Student: A cysteine sits on a strand of the target, right where a nanobody's CDR3 loop meets its backbone. The target is an endonuclease from the Parcubacteria group, or possibly one domain of it.

Target sequence: MDSIYLLISETGDKTYIGFTNDIRERIKKHKDQHVKSTKYFGKFRCFIIENIDNIREARIREKYWKSCVGRKKLKYLFNHGPIV

Starting nanobody: EVQLVESGGGLVQPGGSLRLSCAASGFTLDYYALAWFRQAPGKEREGVSGINTLLGDTYYADSVKGRFTISSDNAKNTVYLQMNSLRPEDTAVYYCARGWLTVNGPPLESDLNYWGKGTLVTVSS

The two are predicted to dock like this:
Amino acid sequence: MDSIYLLISETGDKTYIGFTNDIRERIKKHKDQHVKSTKYFGKFRCFIIENIDNIREARIREKYWKSCVGRKKLKYLFNHGPIV
Amino acid sequence: EVQLVESGGGLVQPGGSLRLSCAASGFTLDYYALAWFRQAPGKEREGVSGINTLLGDTYYADSVKGRFTISSDNAKNTVYLQMNSLRPEDTAVYYCARGWLTVNGPPLESDLNYWGKGTLVTVSS
């Protein structure tokens, strides 16, 4: 199972979209400051956007969420809070 | 539908112990922050403890450190608050709440968007 996730800094000014097959280990790397893009986020929220069982579908969804259209949908989701 | 149901409150003597439970339904614990808050009569609601259910990190208010322990049983979809060495000032309604998974700190109260109805804890001789 692959996960597409979003990290948001406490102030909301920094965001990161990630993709992983092991969300627990990946979020621990972010916590330990082992991911360059998020090293200085400090306290942050984590939101699981999707969980996908098929690797081909997961890669398509990753490209979608990282696109301009996907980021616009993420902004909509923020205005209405987490879906779940 | 997301629901949080607290139980385990009651009357206890100072120095006693209670274990609160927060049974969750409508979601799995793994991807959320869970927290206990309490409100004594005439006082503002205050944070007691929080847990990051993905990594297992825990947070405590200074007033309860060393006496209270938060834990989760993800198989039972339940969060617990073990309260030891209870004092009269611990008397309050205790609430379980859920919000965004938070890393490197406790969850913000404003990010806790689902709340239980609470369970009353009274500490009195």

Tutor: That is the target's Cys46, numbering sequentially along each chain rather than by an antibody scheme. The binder's CDR3 follows this strand, while its CDR2 rests against a helix. All structures here are modelled, so every effect on binding is a prediction, not a measurement. Each mutant is compared with the parent sequence, the best design so far.

Student: Does W100M, in CDR3, disrupt the binder's association with the target?

Tutor: No, association is predicted to improve. Trp100 lies against the target's Ile8, Arg45, Gly81 and Pro82, whereas Met100 keeps Arg45 and reaches Phe47 and Phe78. A flexible hydrophobic chain may fit beside those rings better than a rigid indole. The edit joins the parent sequence.

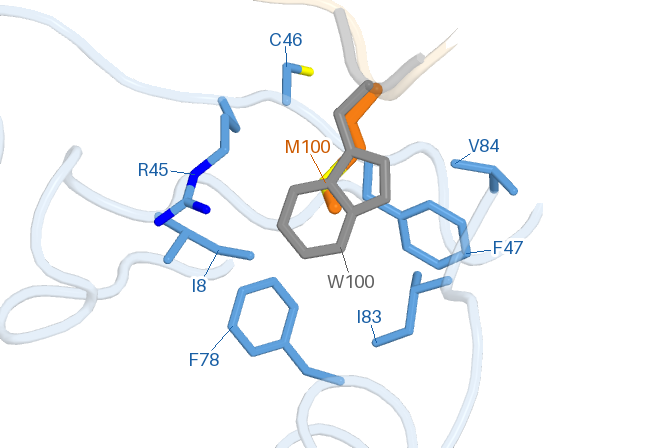
W100M near target Arg45, Phe47 and Phe78, with the old side chain gray, the new one orange and target residues blue. Each close-up shows one of several predicted models, with close polar atoms joined by dashes; a bond that most other predictions lack is treated as absent in the text.

Student: Could D111W, also in CDR3, give the binder a tighter hold?

Tutor: No, the predicted hold is far looser. Asp111 forms a salt bridge with the target's Arg45, which tryptophan cannot do. That loss probably goes uncompensated in this parent sequence, though the mutant cannot be placed reliably enough to tell.

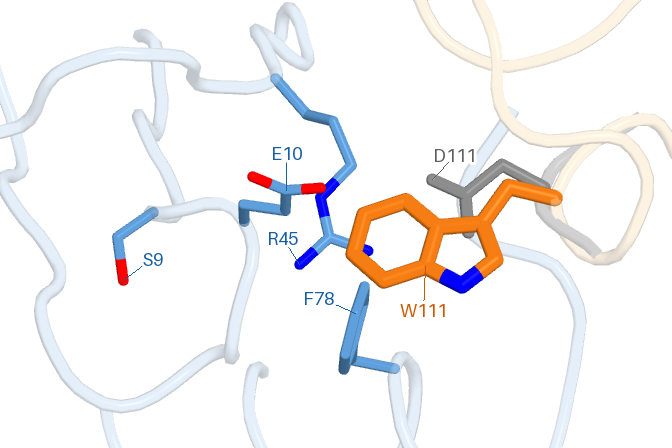
D111W laid onto the parent's pose, near target Glu10 and Arg45.

Student: Can P107L in CDR3 be regarded as beneficial for engaging the target?

Tutor: No, it is modelled as detrimental. Pro107 only grazes the target's Lys43, and leucine finds no lasting contact. Meanwhile the binder's Asp111 switches its salt bridge from target Arg45 to Lys43, and its Tyr32 leaves target Val84. Proline's rigidity may help shape the loop.

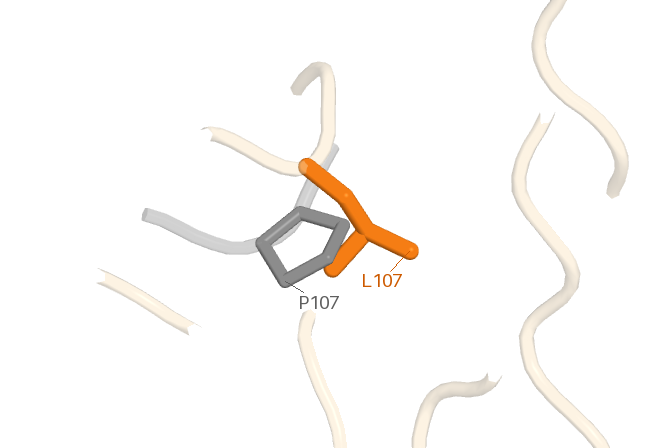
P107L, with no target residue close enough to draw.

Student: What verdict would you give T102R in CDR3?

Tutor: Unfavourable; predicted binding falls sharply. Both side chains rest against the target's Lys43, but arginine brings a like charge close, so repulsion is a plausible cause. The binder's Pro106 also loses its backbone hydrogen bond to that lysine, and CDR1 loses contact with target Ile23 and Val84.

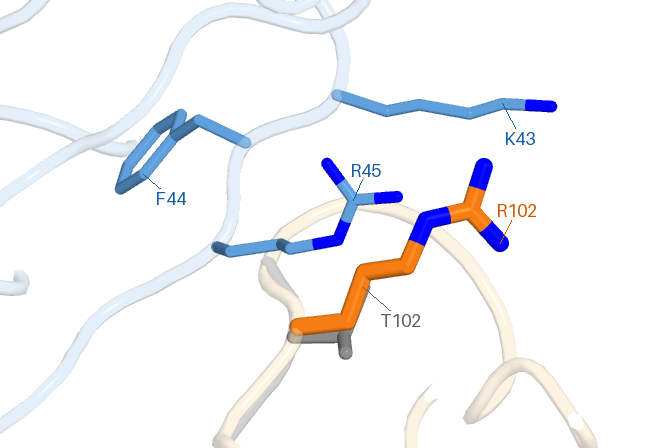
T102R beside target Lys43, Phe44 and Arg45.

Student: Do M100W and L101M together disrupt association?

Tutor: Yes, computed association weakens. The restored Trp100 keeps methionine's partners and adds target Ile8 and Pro82, while Met101 retains leucine's packing and backbone hydrogen bond with target Cys46. However, binder Tyr32 and Thr102 lose their contacts with target Val84 and Lys43. Broader contact at one position need not help the whole interface, and neither edit can be blamed alone.

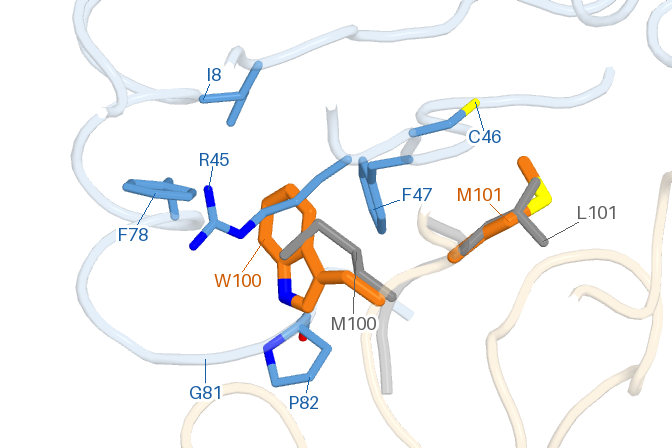
M100W and L101M near target Ile8, Cys46, Phe47 and Phe78.

Student: Could Y32P, in CDR1, tighten the hold?

Tutor: No, a much looser hold is expected. Tyr32 leans on the target's Val84, and the mutant has no dependable bound arrangement. Proline removes the aromatic ring and constrains the backbone, and either change could unsettle the loop.

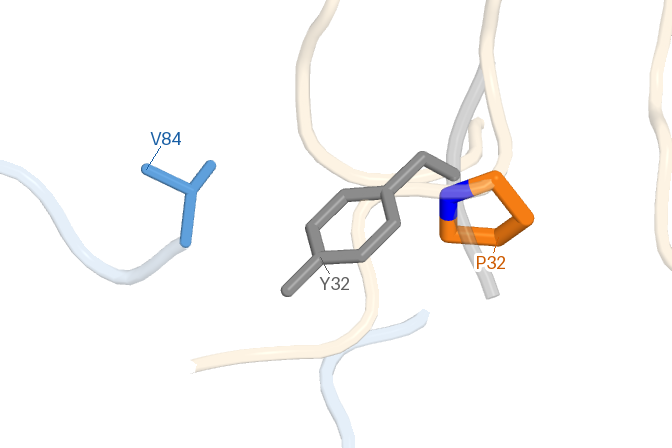
Y32P laid onto the parent's pose, beside target Val84.

Student: Is L29K, in the same loop, beneficial for engagement?

Tutor: No, it is predicted to be inconsequential. Leu29 has no steady partner, while lysine lies against target Phe47 and Val84 and hydrogen-bonds to the backbone of Ile48. But binder Tyr31 and Tyr32 let go of target Ile23 and Val84, so gains and losses may cancel. The parent sequence keeps Leu29.

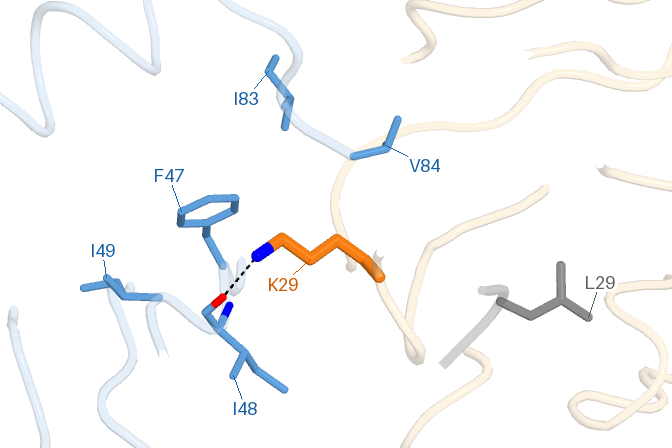
L29K near target Phe47, Ile48 and Val84, with the old binder laid onto the new pose.

Student: What is your verdict on Y31F in CDR1 with L54D in CDR2?

Tutor: Unfavourable; modelled binding drops steeply. Tyr31 normally contacts target Ile23 and Ile48, while Leu54 sits against Arg24 and Ile27 on the target's helix. No convincing complex emerges, and this mutant alone cannot separate the edits.

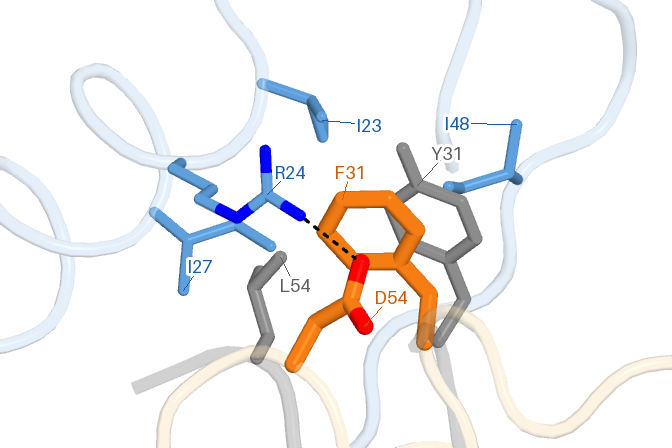
Y31F and L54D near target Ile23, Arg24, Ile27 and Ile48.

Student: Does L54D alone disrupt association?

Tutor: Yes, severe disruption is predicted, again without a trustworthy complex. Aspartate might seem a good partner for the target's Arg24, but leucine already makes a backbone hydrogen bond with it and covers Ile27 too. A charge probably suits that greasy surface poorly. This edit would suffice to explain the previous result.

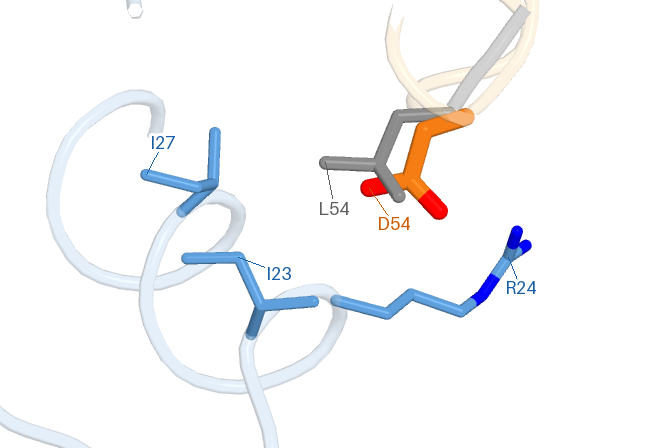
L54D laid onto the parent's pose, near target Ile23, Arg24 and Ile27.

Student: Could D111N give a tighter hold?

Tutor: No, the computed hold is far looser, and the binder's placement becomes uncertain. Asparagine is about the size of aspartate but neutral, so it presumably gives up the salt bridge to target Arg45 while offering little in return.

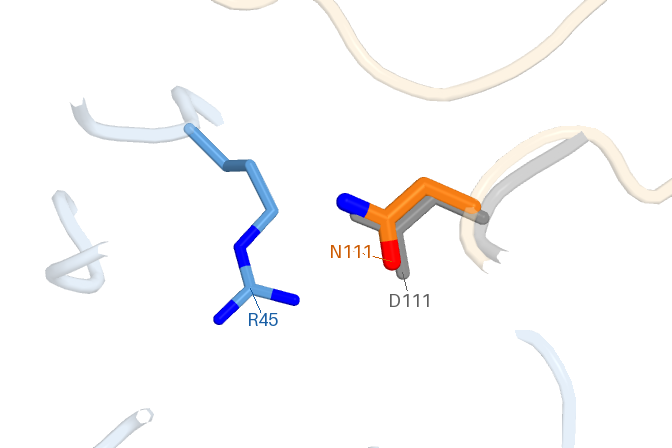
D111N laid onto the parent's pose, beside target Arg45.

Student: Can L108S in CDR3 be regarded as beneficial?

Tutor: Yes, it benefits predicted engagement. Leu108 presses on the target's Glu10, whereas serine just brushes Lys43, and binder Tyr32 loses target Val84. These contacts do not explain the gain, though a small polar residue may suit the charged surroundings. The parent sequence now carries W100M and L108S.

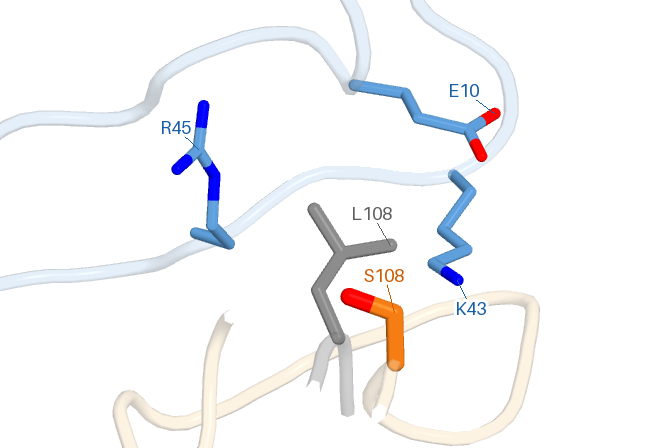
L108S near target Glu10, Lys43 and Arg45.

Student: How would you judge M100Q with L101Y?

Tutor: Unfavourable; expected binding goes far down, with no reliable bound structure. Glutamine puts a polar amide where Met100 meets target Phe47 and Phe78, and tyrosine adds bulk where Leu101 pairs with target Cys46. Either or both could be responsible.

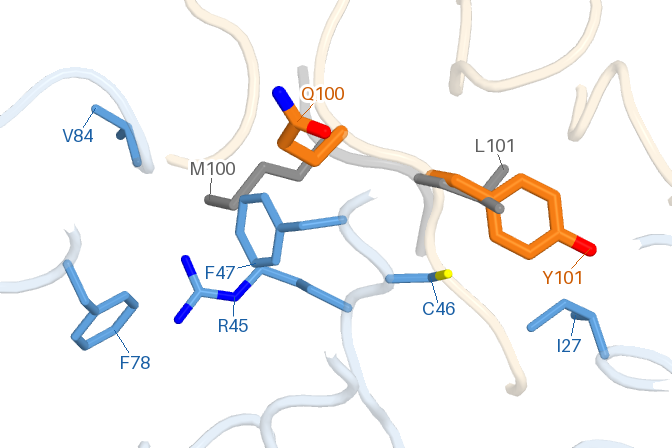
M100Q and L101Y near target Ile27, Cys46, Phe47 and Phe78.

Student: Does L101F disrupt association?

Tutor: Yes, predicted association suffers greatly. Leu101 both packs against the target's Cys46 and bonds to it backbone to backbone. The mutant has no clear docking position, so I can only infer that a ring fits this spot badly.

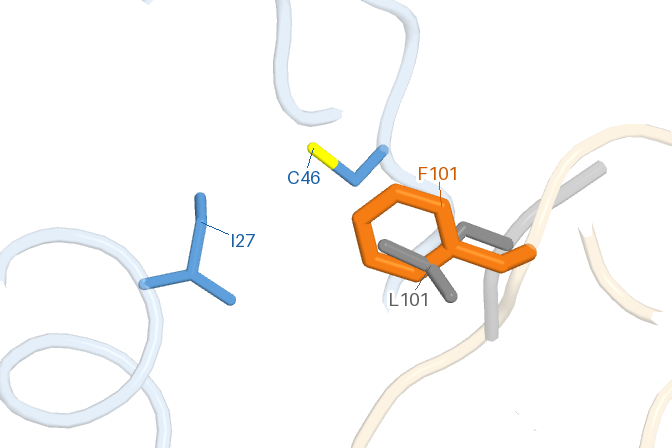
L101F beside target Ile27 and Cys46.

Student: Could V103W, further along CDR3, tighten the hold?

Tutor: No, the modelled hold is much looser. Tryptophan keeps valine's contacts with target Lys31 and Phe44, including the backbone bond to Phe44, and adds Ile27 and Cys46. Despite some gains elsewhere, binder Tyr31, Leu55 and Met100 lose target Ile23, Lys31 and Phe47, respectively. The large ring may displace the surrounding loops.

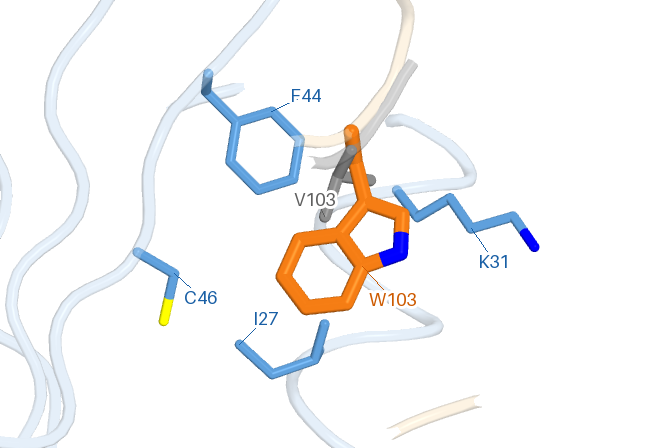
V103W among target Ile27, Lys31, Phe44 and Cys46.

Student: Is L55P in CDR2 beneficial for engagement?

Tutor: No, it is predicted to be highly detrimental. Leu55 lies across target Ile27, Lys28 and Lys31, probably using the lysines' hydrocarbon stems. Proline has less reach and may bend the loop, although the mutant yields no credible complex to inspect.

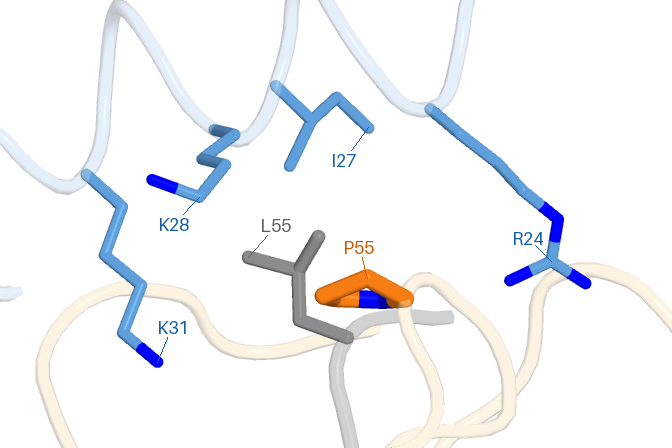
L55P near target Ile27, Lys28 and Lys31.

Student: What verdict would you give Y31F together with D111W?

Tutor: Favourable; predicted binding goes up. Tyr31 touches only target Ile23 in this parent sequence, while Phe31, lacking the hydroxyl, also reaches the hydrophobic Cys46, Phe47 and Ile48. Trp111 trades the salt bridge for packing against target Glu10, Lys43 and Arg45, and binder Met100 gains target Ile83. Both edits are kept.

Student: How does that square with D111W on its own?

Tutor: The background now includes Phe31 and Ser108. Perhaps removing Leu108 from the target's Glu10 leaves room for the indole, whose packing can then replace the salt bridge. No mutant tests that idea separately, so neither new edit gets sole credit.

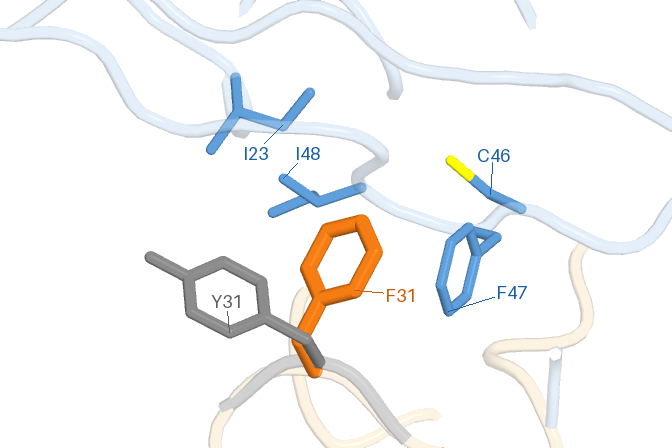
Y31F among target Ile23, Cys46, Phe47 and Ile48.

Student: Does Y114I, at the end of CDR3, disrupt association?

Tutor: No, computed association is essentially unaffected. Tyr114 touches the target's terminal Val84, and isoleucine makes no persistent contact, which suggests that this interaction contributes little. The parent sequence retains Tyr114.

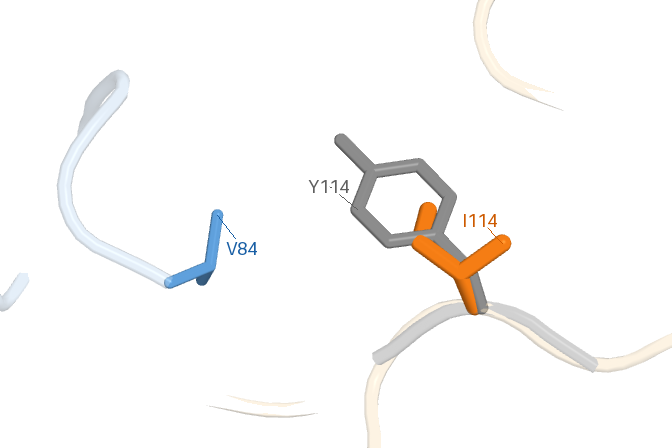
Y114I beside target Val84.

Student: Could L101F give a tighter hold in this parent sequence?

Tutor: No, a far looser hold is predicted here too. Phe101 preserves leucine's packing and backbone bond with target Cys46 and adds Ile27, but binder Leu55 loses target Lys28 and Lys31. The ring may nudge CDR2 away from the helix.

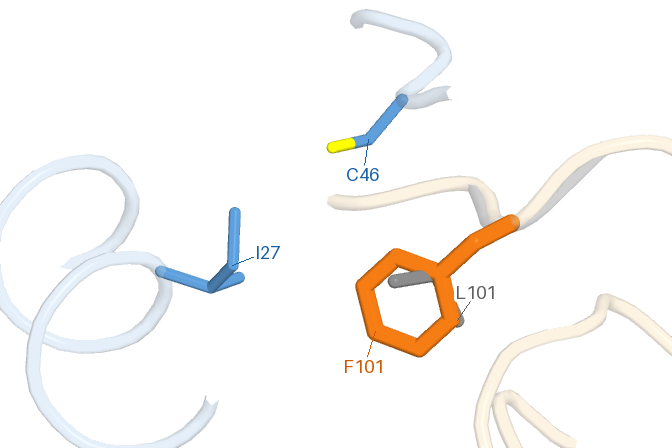
L101F in the updated parent sequence, near target Ile27 and Cys46.

Student: Can L55E be regarded as beneficial?

Tutor: No, it is modelled as strongly detrimental, with no well-defined complex. Leu55 rests on target Lys28 and Lys31, whose charges might be expected to welcome glutamate. Taken with the proline result, this suggests that nonpolar packing along their stems matters more.

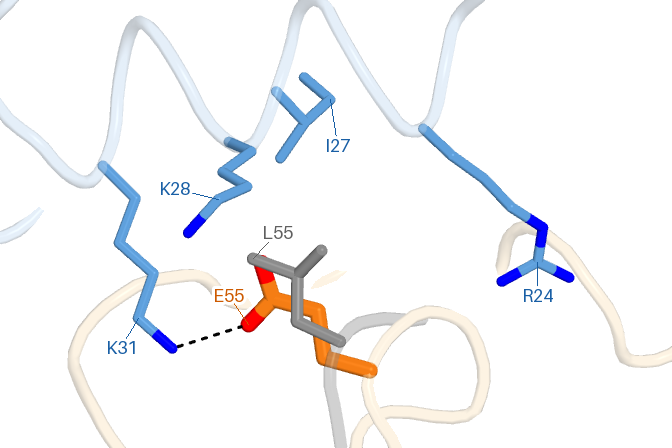
L55E laid onto the parent's pose, near target Arg24, Ile27, Lys28 and Lys31.

Student: Which design comes out best overall?

Tutor: The one carrying Y31F, W100M, L108S and D111W. It is predicted to bind far better than the starting nanobody, and its interface is modelled with confidence.

Final sequence: EVQLVESGGGLVQPGGSLRLSCAASGFTLDFYALAWFRQAPGKEREGVSGINTLLGDTYYADSVKGRFTISSDNAKNTVYLQMNSLRPEDTAVYYCARGMLTVNGPPSESWLNYWGKGTLVTVSS

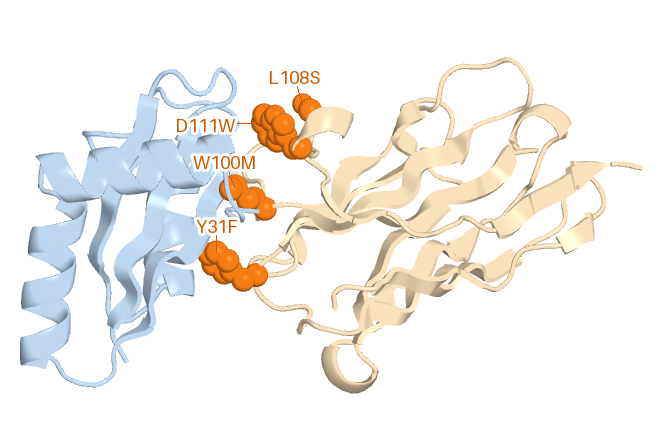
The final complex, with the target pale blue, the binder pale orange and the side chains changed by Y31F, W100M, L108S and D111W as orange spheres.

Student: So what does this target want from a binder?

Tutor: The predictions favour a CDR3 that pairs backbone to backbone with the target's Cys46 and Phe44, through modest aliphatic residues at binder positions 101 and 103. Beside them, flexible Met100 suits the hydrophobic patch around target Phe47 and Phe78. On the target's helix, they favour the binder's Leu54 and Leu55 despite the positive charges nearby. Binder Asp57 keeps a salt bridge to target Lys31 there, though no edit tests it.

They also favour small, polar Ser108 and, in that background, the pair of Phe31 on the target's hydrophobic surface and Trp111 across its charged side chains. Without those companions, aspartate is the best residue tried at binder position 111.

In the binder, the predictions argue against aromatic bulk at 101 or 103, acids at 54 or 55, a positive charge at 102, proline at 32 or 55, and replacing Pro107 with leucine. A new contact appears worthwhile only when it outweighs what the neighbouring loops give up.